Nanobody design against the bacterial nucleoid-associated protein GH141_02815

Target sequence (possibly one domain of the protein): MKQADLLRKAQEIQKKMADIMAAARGQAASGGGMVKAVADGNGTILKLKIEREVIDPEESQMLEDLVIAAVNEARRKAKQAAQAEVQKVIGIPFPGLF

Starting nanobody: QVQLVETGGGLVQAGGSLRLSCAASGNISRFPFMGWYRQAPGKQRELVAAITAKGKRIYADSVQGRFTISRDNAKNAVYLQMNSLTPEDTAVYFCNAEGLSRALGGRLLEYWGQGTQVTVSS

Co-folded model of the target and the binder:
Amino acid sequence: MKQADLLRKAQEIQKKMADIMAAARGQAASGGGMVKAVADGNGTILKLKIEREVIDPEESQMLEDLVIAAVNEARRKAKQAAQAEVQKVIGIPFPGLF
Amino acid sequence: QVQLVETGGGLVQAGGSLRLSCAASGNISRFPFMGWYRQAPGKQRELVAAITAKGKRIYADSVQGRFTISRDNAKNAVYLQMNSLTPEDTAVYFCNAEGLSRALGGRLLEYWGQGTQVTVSS
């Protein structure tokens, strides 16, 4: 019984962590707001918006750089939001979850 | 590290003109996206105009047709010509340069000046 209770509690914590990661959000922009990205706590990119003003075949490298910057920052913010929520729920960081 | 210094702000009457200059301590040709932002009291900083390395110019709707951005790579400078100024243009104007650092894991590099005050009286 005590061993079965510990296993059940561990599974509940694991599910709660997964839910926190999927629910966390990070948003970022680059190029004066012309490129915007949204990510979740797992690093999945949920949205990418590119304004037509920065779309130019002669400046494709610029657009690539702006997208990379916005995506990476959105992912970083989403992981930070997930970590903060995890700390509120469990009171201590779990090594290996991040 | 790049330093950006704005000059040319001041007090002007409505309908007047000002020319802002942004001097950079380094070669600006490597920054694919440079621009001017402004922040009025109690408001968020907003993009006013941007210019790309190839010279494409992007303007906020509120300044289209009145403001002209330009860059001079030989002088390491970016300029904002502001015509037909109104009191709503009153703000601190900031110069900005953006690039990507692959050495820092693909992070946005942003450089900002200290700002120059523009005040438009009626």

The target's site has three parts. A glycine loop, G31 and G32, is flanked by strand residues A29, S30 and M34. An acidic loop carries E53, V54, D56, E58 and E59. A helical face runs through M62, D65, L66, I68, A69, N72, E73 and R76. The starting nanobody meets the glycine loop mainly with F33, Y37, L47 and E98, the acidic loop with CDR2, and the helix mostly with CDR3. Numbering is sequential along each chain.

All structures and binding effects here come from computation, with no measurement behind them. Each round mutates the baseline, the best design so far.

Round 1. The mutations are K to L at position 56 and I to G at position 58, both in CDR2. K56 hydrogen-bonds to the backbone of target E53, and I58 rests against the same residue. The variant's affinity probably sinks far below the baseline, and it is dropped. No reliable binding mode emerges. Removing both contacts with target E53 may loosen this edge of the interface, and glycine may also make CDR2 too flexible.

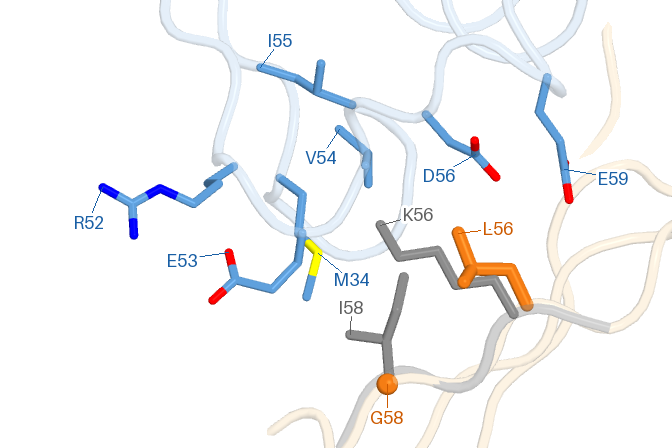
K56L and I58G near target E53, V54, D56 and E59, with old side chains gray, new ones orange and target residues blue. The close-ups each come from a single predicted structure, whose polar contacts are dashed; the text follows the consensus of the predictions, so the two can differ.

Round 2. CDR2 takes T to V at position 52 and A to Y at position 53. T52 hydrogen-bonds to target E59 and lies against E59 and M62, while A53 only grazes target E59. The mutant should bind less avidly than the baseline and is set aside. Its placement on the target is uncertain. Valine has threonine's shape without the hydroxyl, and tyrosine needs much more room than alanine, so either lost polar contact or crowding could be responsible.

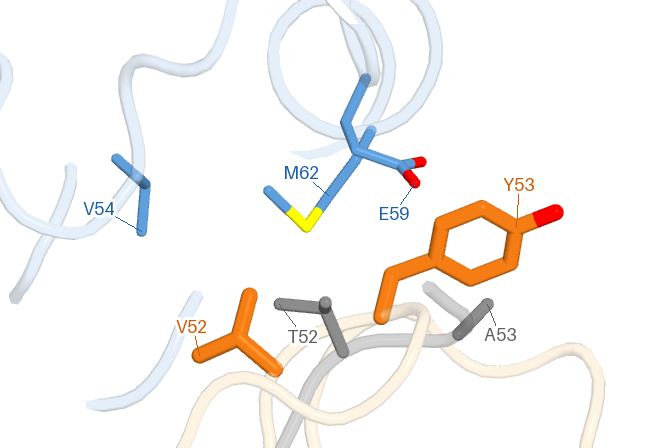
T52V and A53Y beside target V54, E59 and M62.

Round 3. The mutations are F to N at position 33, in CDR1, and L to F at position 108, in CDR3. F33 sits against target G31, and L108 against target S30 and A69. The predicted effect on binding is strongly detrimental, so the baseline stays. The complex cannot be modelled with confidence. Asparagine gives up a broad nonpolar surface, and a rigid phenyl ring may fit poorly where leucine lies between strand and helix.

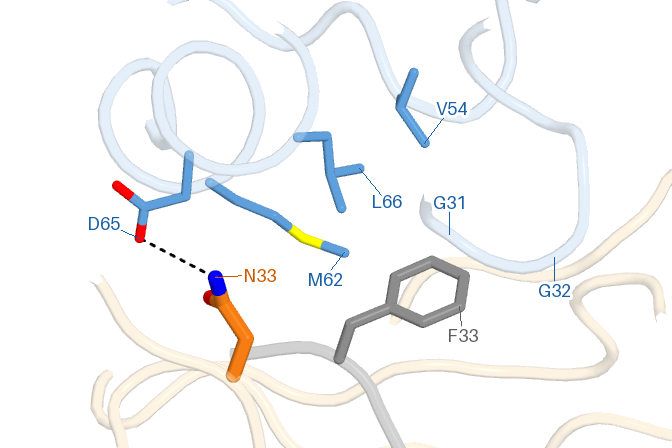
F33N with target G31, G32, V54, M62, D65 and L66.

Round 4. The mutations are F to W at position 33 and E to Q at position 98. F33 leans on target G31, and E98, in CDR3, hydrogen-bonds to that glycine's backbone. Relative to the baseline, the pair makes the predicted interaction stronger, and both mutations are carried forward. W33 hydrogen-bonds to the target's G31 backbone and reaches M34, V54, M62 and L66. Q98 keeps its bond to target G31 and adds contact with target S30 and L66. Nearby, binder Y37 shifts its hydrogen bond from target G32 to G31, and binder K56 trades its bond to target E53 for a salt bridge with target D56. The indole plausibly fills a hydrophobic hollow, while glutamine removes a negative charge facing an acidic site. Their shares of the gain are not separated.

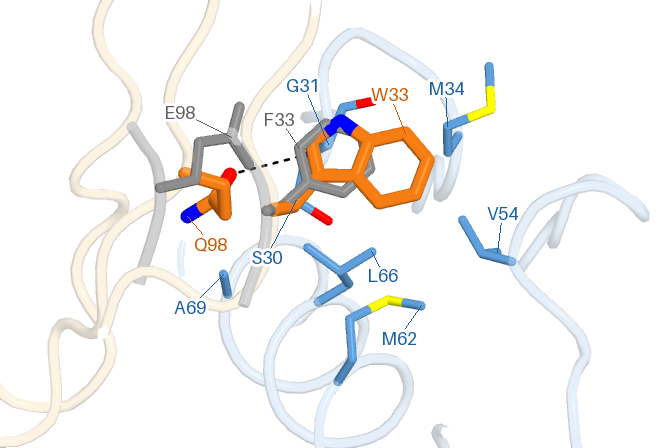
F33W and E98Q among target S30, G31, M34, V54, M62 and L66.

Round 5. The mutations are W to L at position 33 and K to H at position 56. W33 occupies the hollow beside target G31, and K56 touches target D56 and E59, pairing its charge with the aspartate. The variant's affinity probably falls well below the baseline, which is retained. No dependable pose is found. Leucine is smaller than tryptophan and has no side-chain donor for target G31, which could explain the loss, though the shorter, mostly neutral histidine may contribute.

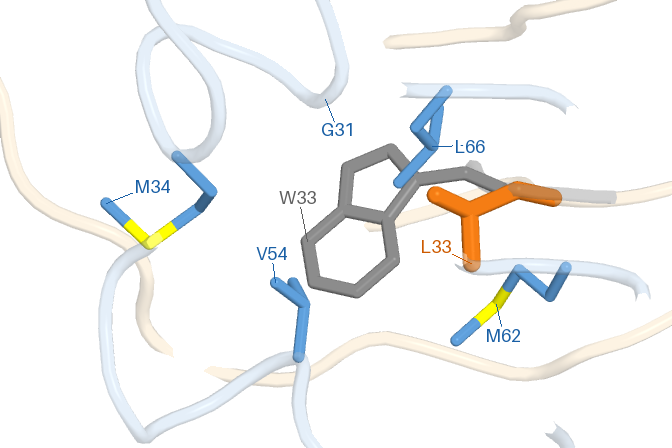
W33L with target G31, M34, V54, M62 and L66.

Round 6. The mutations are K to L at position 56 and L to G at position 100. K56 forms the salt bridge with target D56, and L100, in CDR3, lies against target D65. The mutant should bind about as the baseline does and is not adopted. L56 still touches target D56 and E59, while G100 has no lasting contact. Neither the salt bridge nor the L100 side chain appears essential. This points toward the glycine at position 58 as the trouble in round 1, although the baseline has since changed.

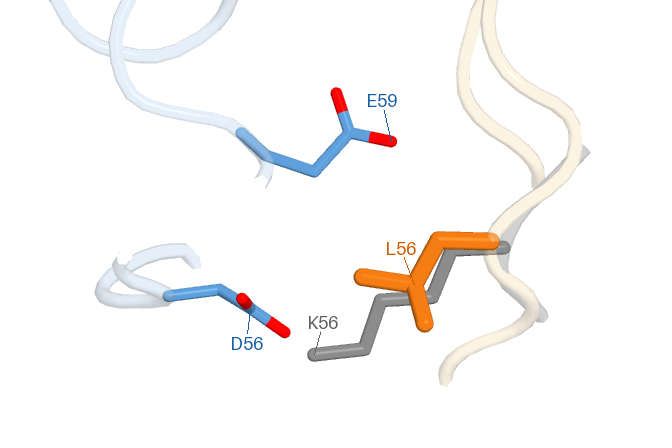
K56L beside target D56 and E59.

Round 7. CDR3 takes G to R at position 99 and E to D at position 110. G99 has no consistent target contact, and E110 hydrogen-bonds to the backbone of target G32. The computed effect on binding is detrimental, and the variant is discarded. Neither new residue holds on to the target. Binder W33 also loses target M34, binder Y37 its bond to target G31, and binder L47 its contact with target E53. The substitutions may distort CDR3 enough to shift the nanobody on the glycine loop.

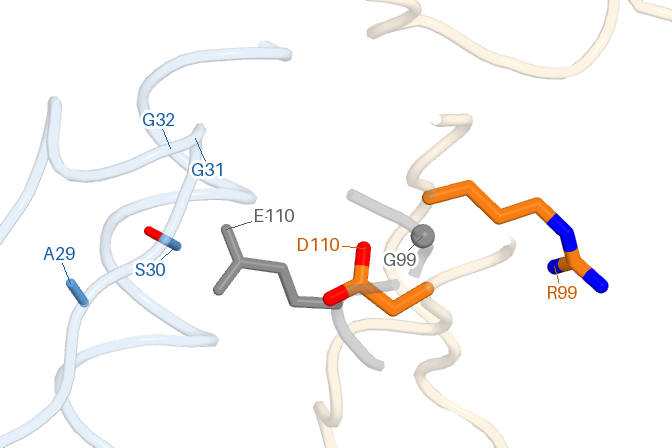
G99R and E110D near target A29, S30, G31 and G32.

Round 8. The mutations are T to R at position 52 and N to V at position 96. T52 touches and hydrogen-bonds to target E59, while N96 brushes target G31 and G32. Relative to the baseline, they make the predicted interaction much weaker and are rejected. The binding mode is unresolved. Arginine suits an acidic loop in charge, but it may be too long for threonine's close-fitting spot. An effect of the branched valine cannot be excluded.

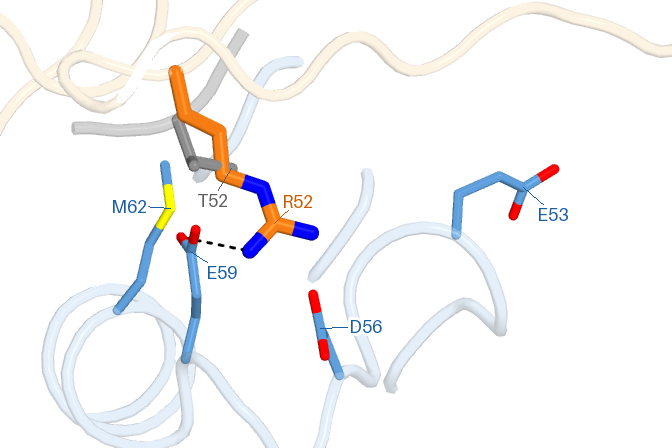
T52R with target E53, D56, E59 and M62.

Round 9. CDR3 takes A to P at position 103 and E to D at position 110. A103 makes no regular contact with the target, and E110 bonds to the target's G32 backbone. The variant's affinity probably drops far below the baseline, and it goes no further. It has no trustworthy placement. Aspartate at 110 recurs from round 7 and may hold its charge in an awkward spot, while proline could force CDR3 into another shape.

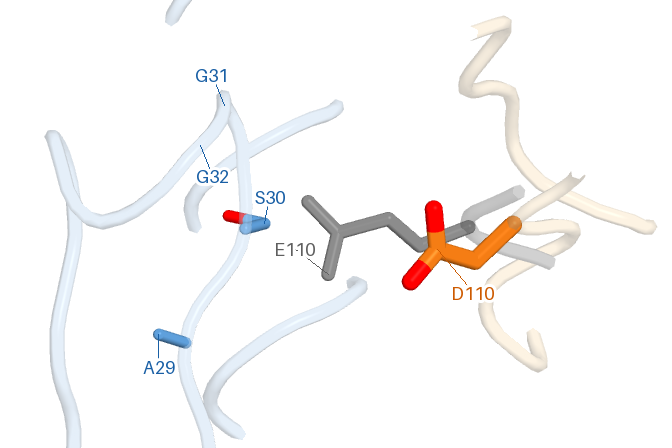
E110D beside target A29, S30, G31 and G32.

Round 10. The mutations are N to M at position 96 and R to N at position 107. N96 skims the target's glycine loop, and R107 lies against target R76, bringing like charges together. The mutant should bind much as the baseline does, so the baseline stands. M96 settles against target G31, and N107 is only just in reach of target R76. Relieving the apparent repulsion brings no evident gain, perhaps because it is exposed to solvent or because contact is lost along with the charge.

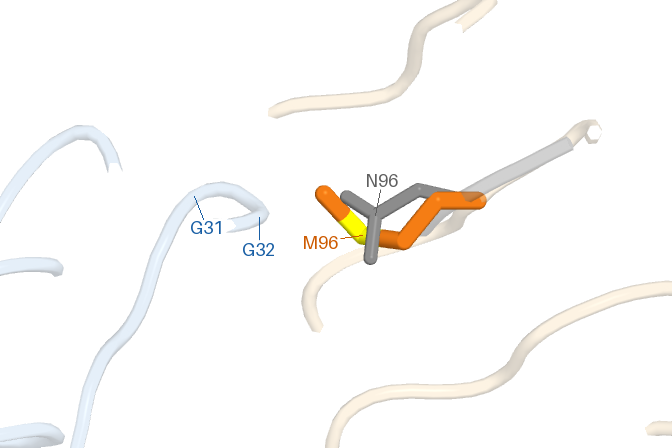
N96M next to target G31 and G32.

Round 11. The mutations are K to R at position 54 and E to P at position 110. K54 hydrogen-bonds to the backbone of target E58 and touches target E59, while E110 bonds to target G32. The predicted effect on binding is about neutral, and neither is kept. R54 retains only the contact with target E59, and P110 leaves the target. Binder N96 now bonds to the target's G32 backbone, which may compensate, although binder R102 loses its salt bridge with target D65. Losing the E110 bond is therefore unlikely to explain the aspartate variants by itself.

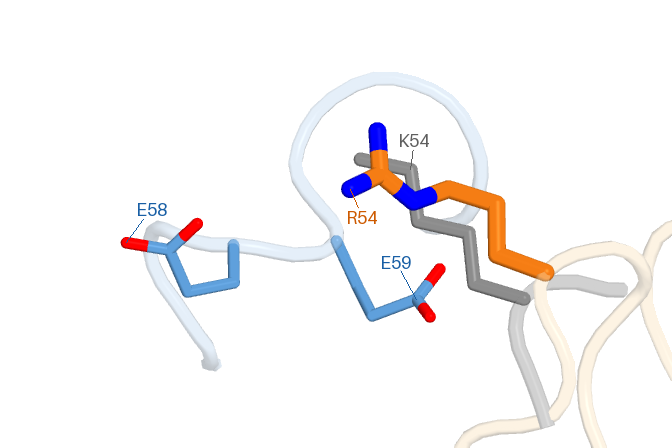
K54R beside target E58 and E59.

Round 12. The mutations are I to S at position 58 and G to R at position 106. I58 rests on target E53, and G106 lightly touches target I68, A69 and N72. Relative to the baseline, they make the modelled interaction far weaker and are dropped. S58 no longer engages the target, and R106 only grazes target I68. Binder R107 gains a salt bridge with target E73, while binder R102 loses its bridge with target D65. As in round 1, shrinking I58 accompanies a large loss, suggesting its nonpolar bulk matters, though arginine may also displace CDR3.

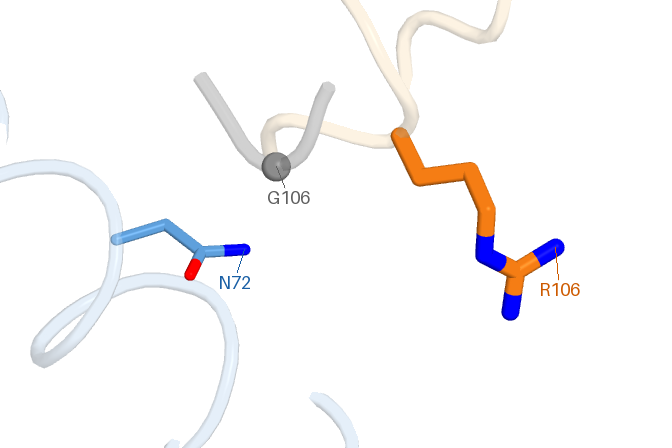
G106R near target N72.

Round 13. CDR3 takes Q to A at position 98 and R to Y at position 102. Q98 touches target S30 and L66 and bonds to the target's G31 backbone, while R102 forms a salt bridge with target D65. The variant's affinity probably rises above the baseline, and it becomes the new baseline. A98 has only faint contact with target G31 and L66, Y102 hydrogen-bonds to target D65, and binder E110 gains contact with target S30. The contacts do not clearly explain the gain. Alanine may let CDR3 settle more comfortably and avoid burying a polar group.

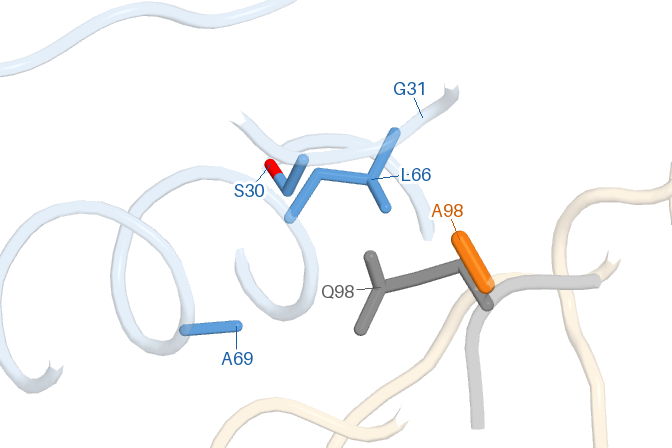
Q98A with target S30, G31, L66 and A69.

Round 14. The mutations are A to N at position 98 and G to T at position 105. A98 brushes target G31 and L66, and G105 brushes target N72. The mutant should bind less avidly than the baseline and is not retained. N98 recovers glutamine's contacts with target S30, G31 and L66, but T105 has no stable contact, and binder L100 comes away from target D65, I68 and A69. A larger residue at either position may lift CDR3 off the helix, outweighing the added hydrogen bonding.

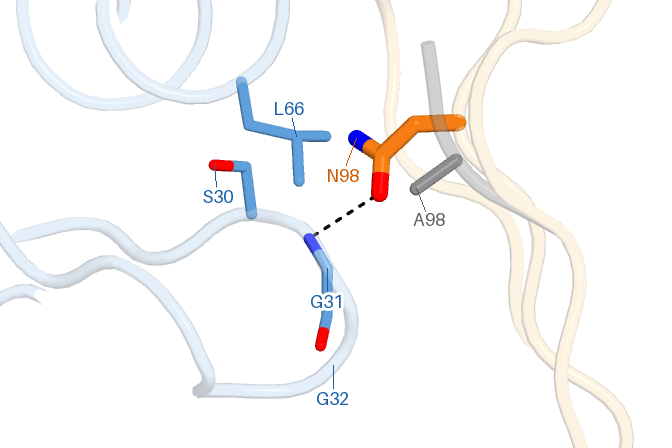
A98N among target S30, G31, G32 and L66.

Round 15. The mutations are T to S at position 52 and L to P at position 108. T52 bonds to target E59 and lies against E59 and M62, while L108 spans target S30, A69 and E73. The predicted effect on binding is severely detrimental, leaving the baseline in place. S52 keeps the hydrogen bond but loses the nonpolar contacts, and P108 disengages. Binder L109 moves onto target A69 and E73, binder L100 leaves target I68 and A69, and binder Y102 loses its bond to target D65. Proline probably rearranges CDR3, and threonine's missing methyl may add to the cost.

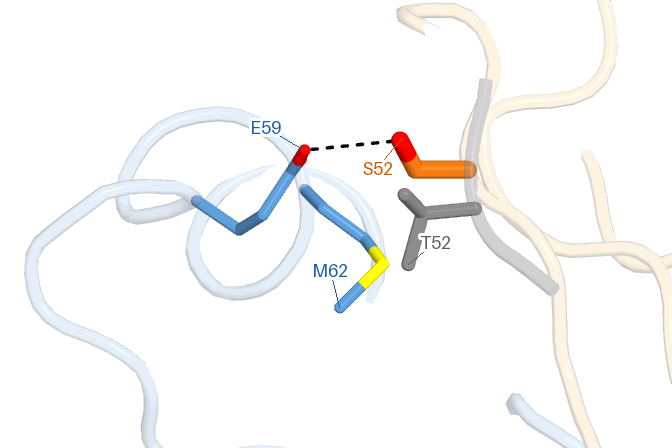
T52S beside target E59 and M62.

Round 16. CDR3 takes Y to I at position 102 and G to L at position 106. Y102 hydrogen-bonds to target D65, and the G106 backbone bonds to target N72. Relative to the baseline, the predicted interaction is neither clearly stronger nor weaker, and the pair is not adopted. I102 makes no persistent contact, while L106 preserves the backbone bond, which needs no particular side chain. The bond to target D65 seems dispensable, and position 106 can apparently accept some bulk.

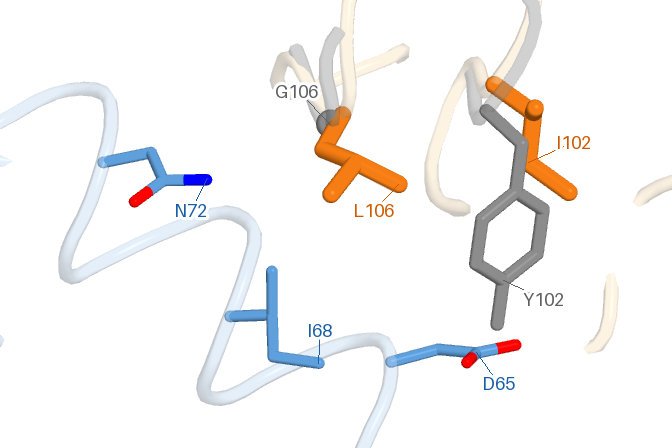
Y102I and G106L along target D65, I68 and N72.

Round 17. CDR3 takes G to P at position 99 and E to W at position 110. G99 grazes target A69, while E110 touches target S30 and bonds to the backbone of target G31 and G32. The variant's affinity probably sinks far below the baseline, and it is discarded. No convincing complex is obtained. Proline restricts a backbone that may need glycine's freedom, and tryptophan may crowd the target's glycine loop.

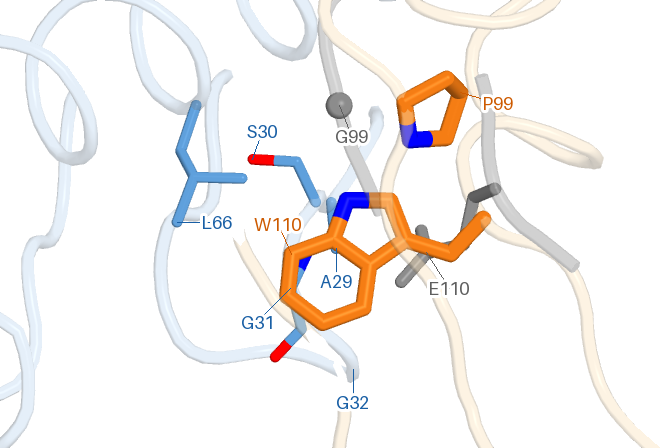
G99P and E110W, laid onto the baseline's pose, with target A29, S30, G31, G32 and L66.

Round 18. The mutations are N to S at position 96 and L to I at position 100. N96 skims target G31 and G32, and L100 lies along target D65, I68 and A69. The mutant should bind about as avidly as the baseline, which is kept. S96 falls out of contact, I100 covers the same helical patch as leucine, and binder Y102 now rests against target D65. Both positions appear tolerant, in line with rounds 6 and 10.

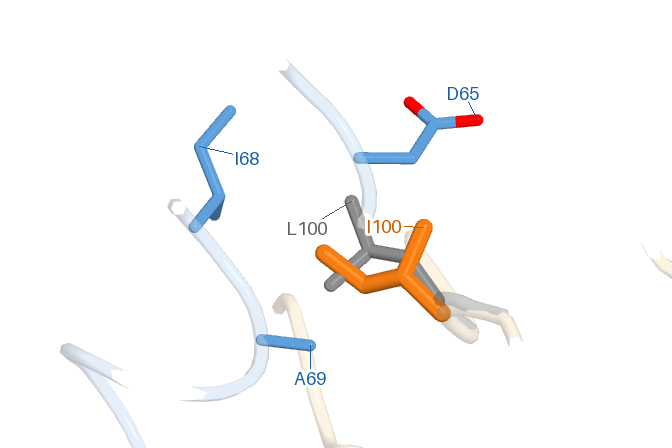
L100I against target D65, I68 and A69.

The best design is the round 13 variant, which differs from the start by F to W at position 33, E to A at position 98 and R to Y at position 102. It is predicted to bind far better than the starting nanobody, with moderate confidence in the modelled interface.

Final sequence: QVQLVETGGGLVQAGGSLRLSCAASGNISRFPWMGWYRQAPGKQRELVAAITAKGKRIYADSVQGRFTISRDNAKNAVYLQMNSLTPEDTAVYFCNAAGLSYALGGRLLEYWGQGTQVTVSS

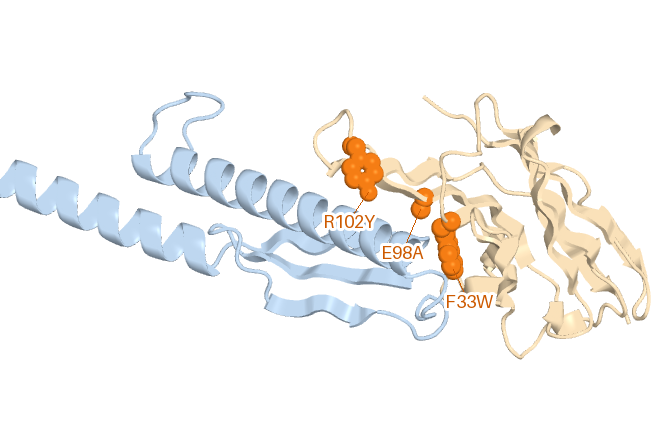
The whole final complex, with the target pale blue, the binder pale orange and side chains that differ from the start as orange spheres.

Since mutations were tested in pairs, the preference at any one position is an inference. At the center, the predictions favor tryptophan at binder position 33, where one large ring can both bond to the target's G31 backbone and cover M34, V54, M62 and L66. Binder Y37 and E110 supply further bonds to the glycine loop, and a small, uncharged residue is favored at binder position 98.

Against the acidic loop, the predictions favor binder T52, with both its hydroxyl and its methyl, and a nonpolar side chain such as isoleucine at position 58. Along the helix, they favor binder L108 and a CDR3 shape that keeps its backbone near target N72. Binder positions 54, 56, 96, 100, 102, 106 and 107 each accept at least one substitution with little predicted change, and individual salt bridges appear to matter less than fit.

The predictions argue against smaller residues at binder positions 33 and 58, replacing T52 or L108, aspartate or tryptophan at 110, arginine at 99 or 106, and proline at 99, 103 or 108.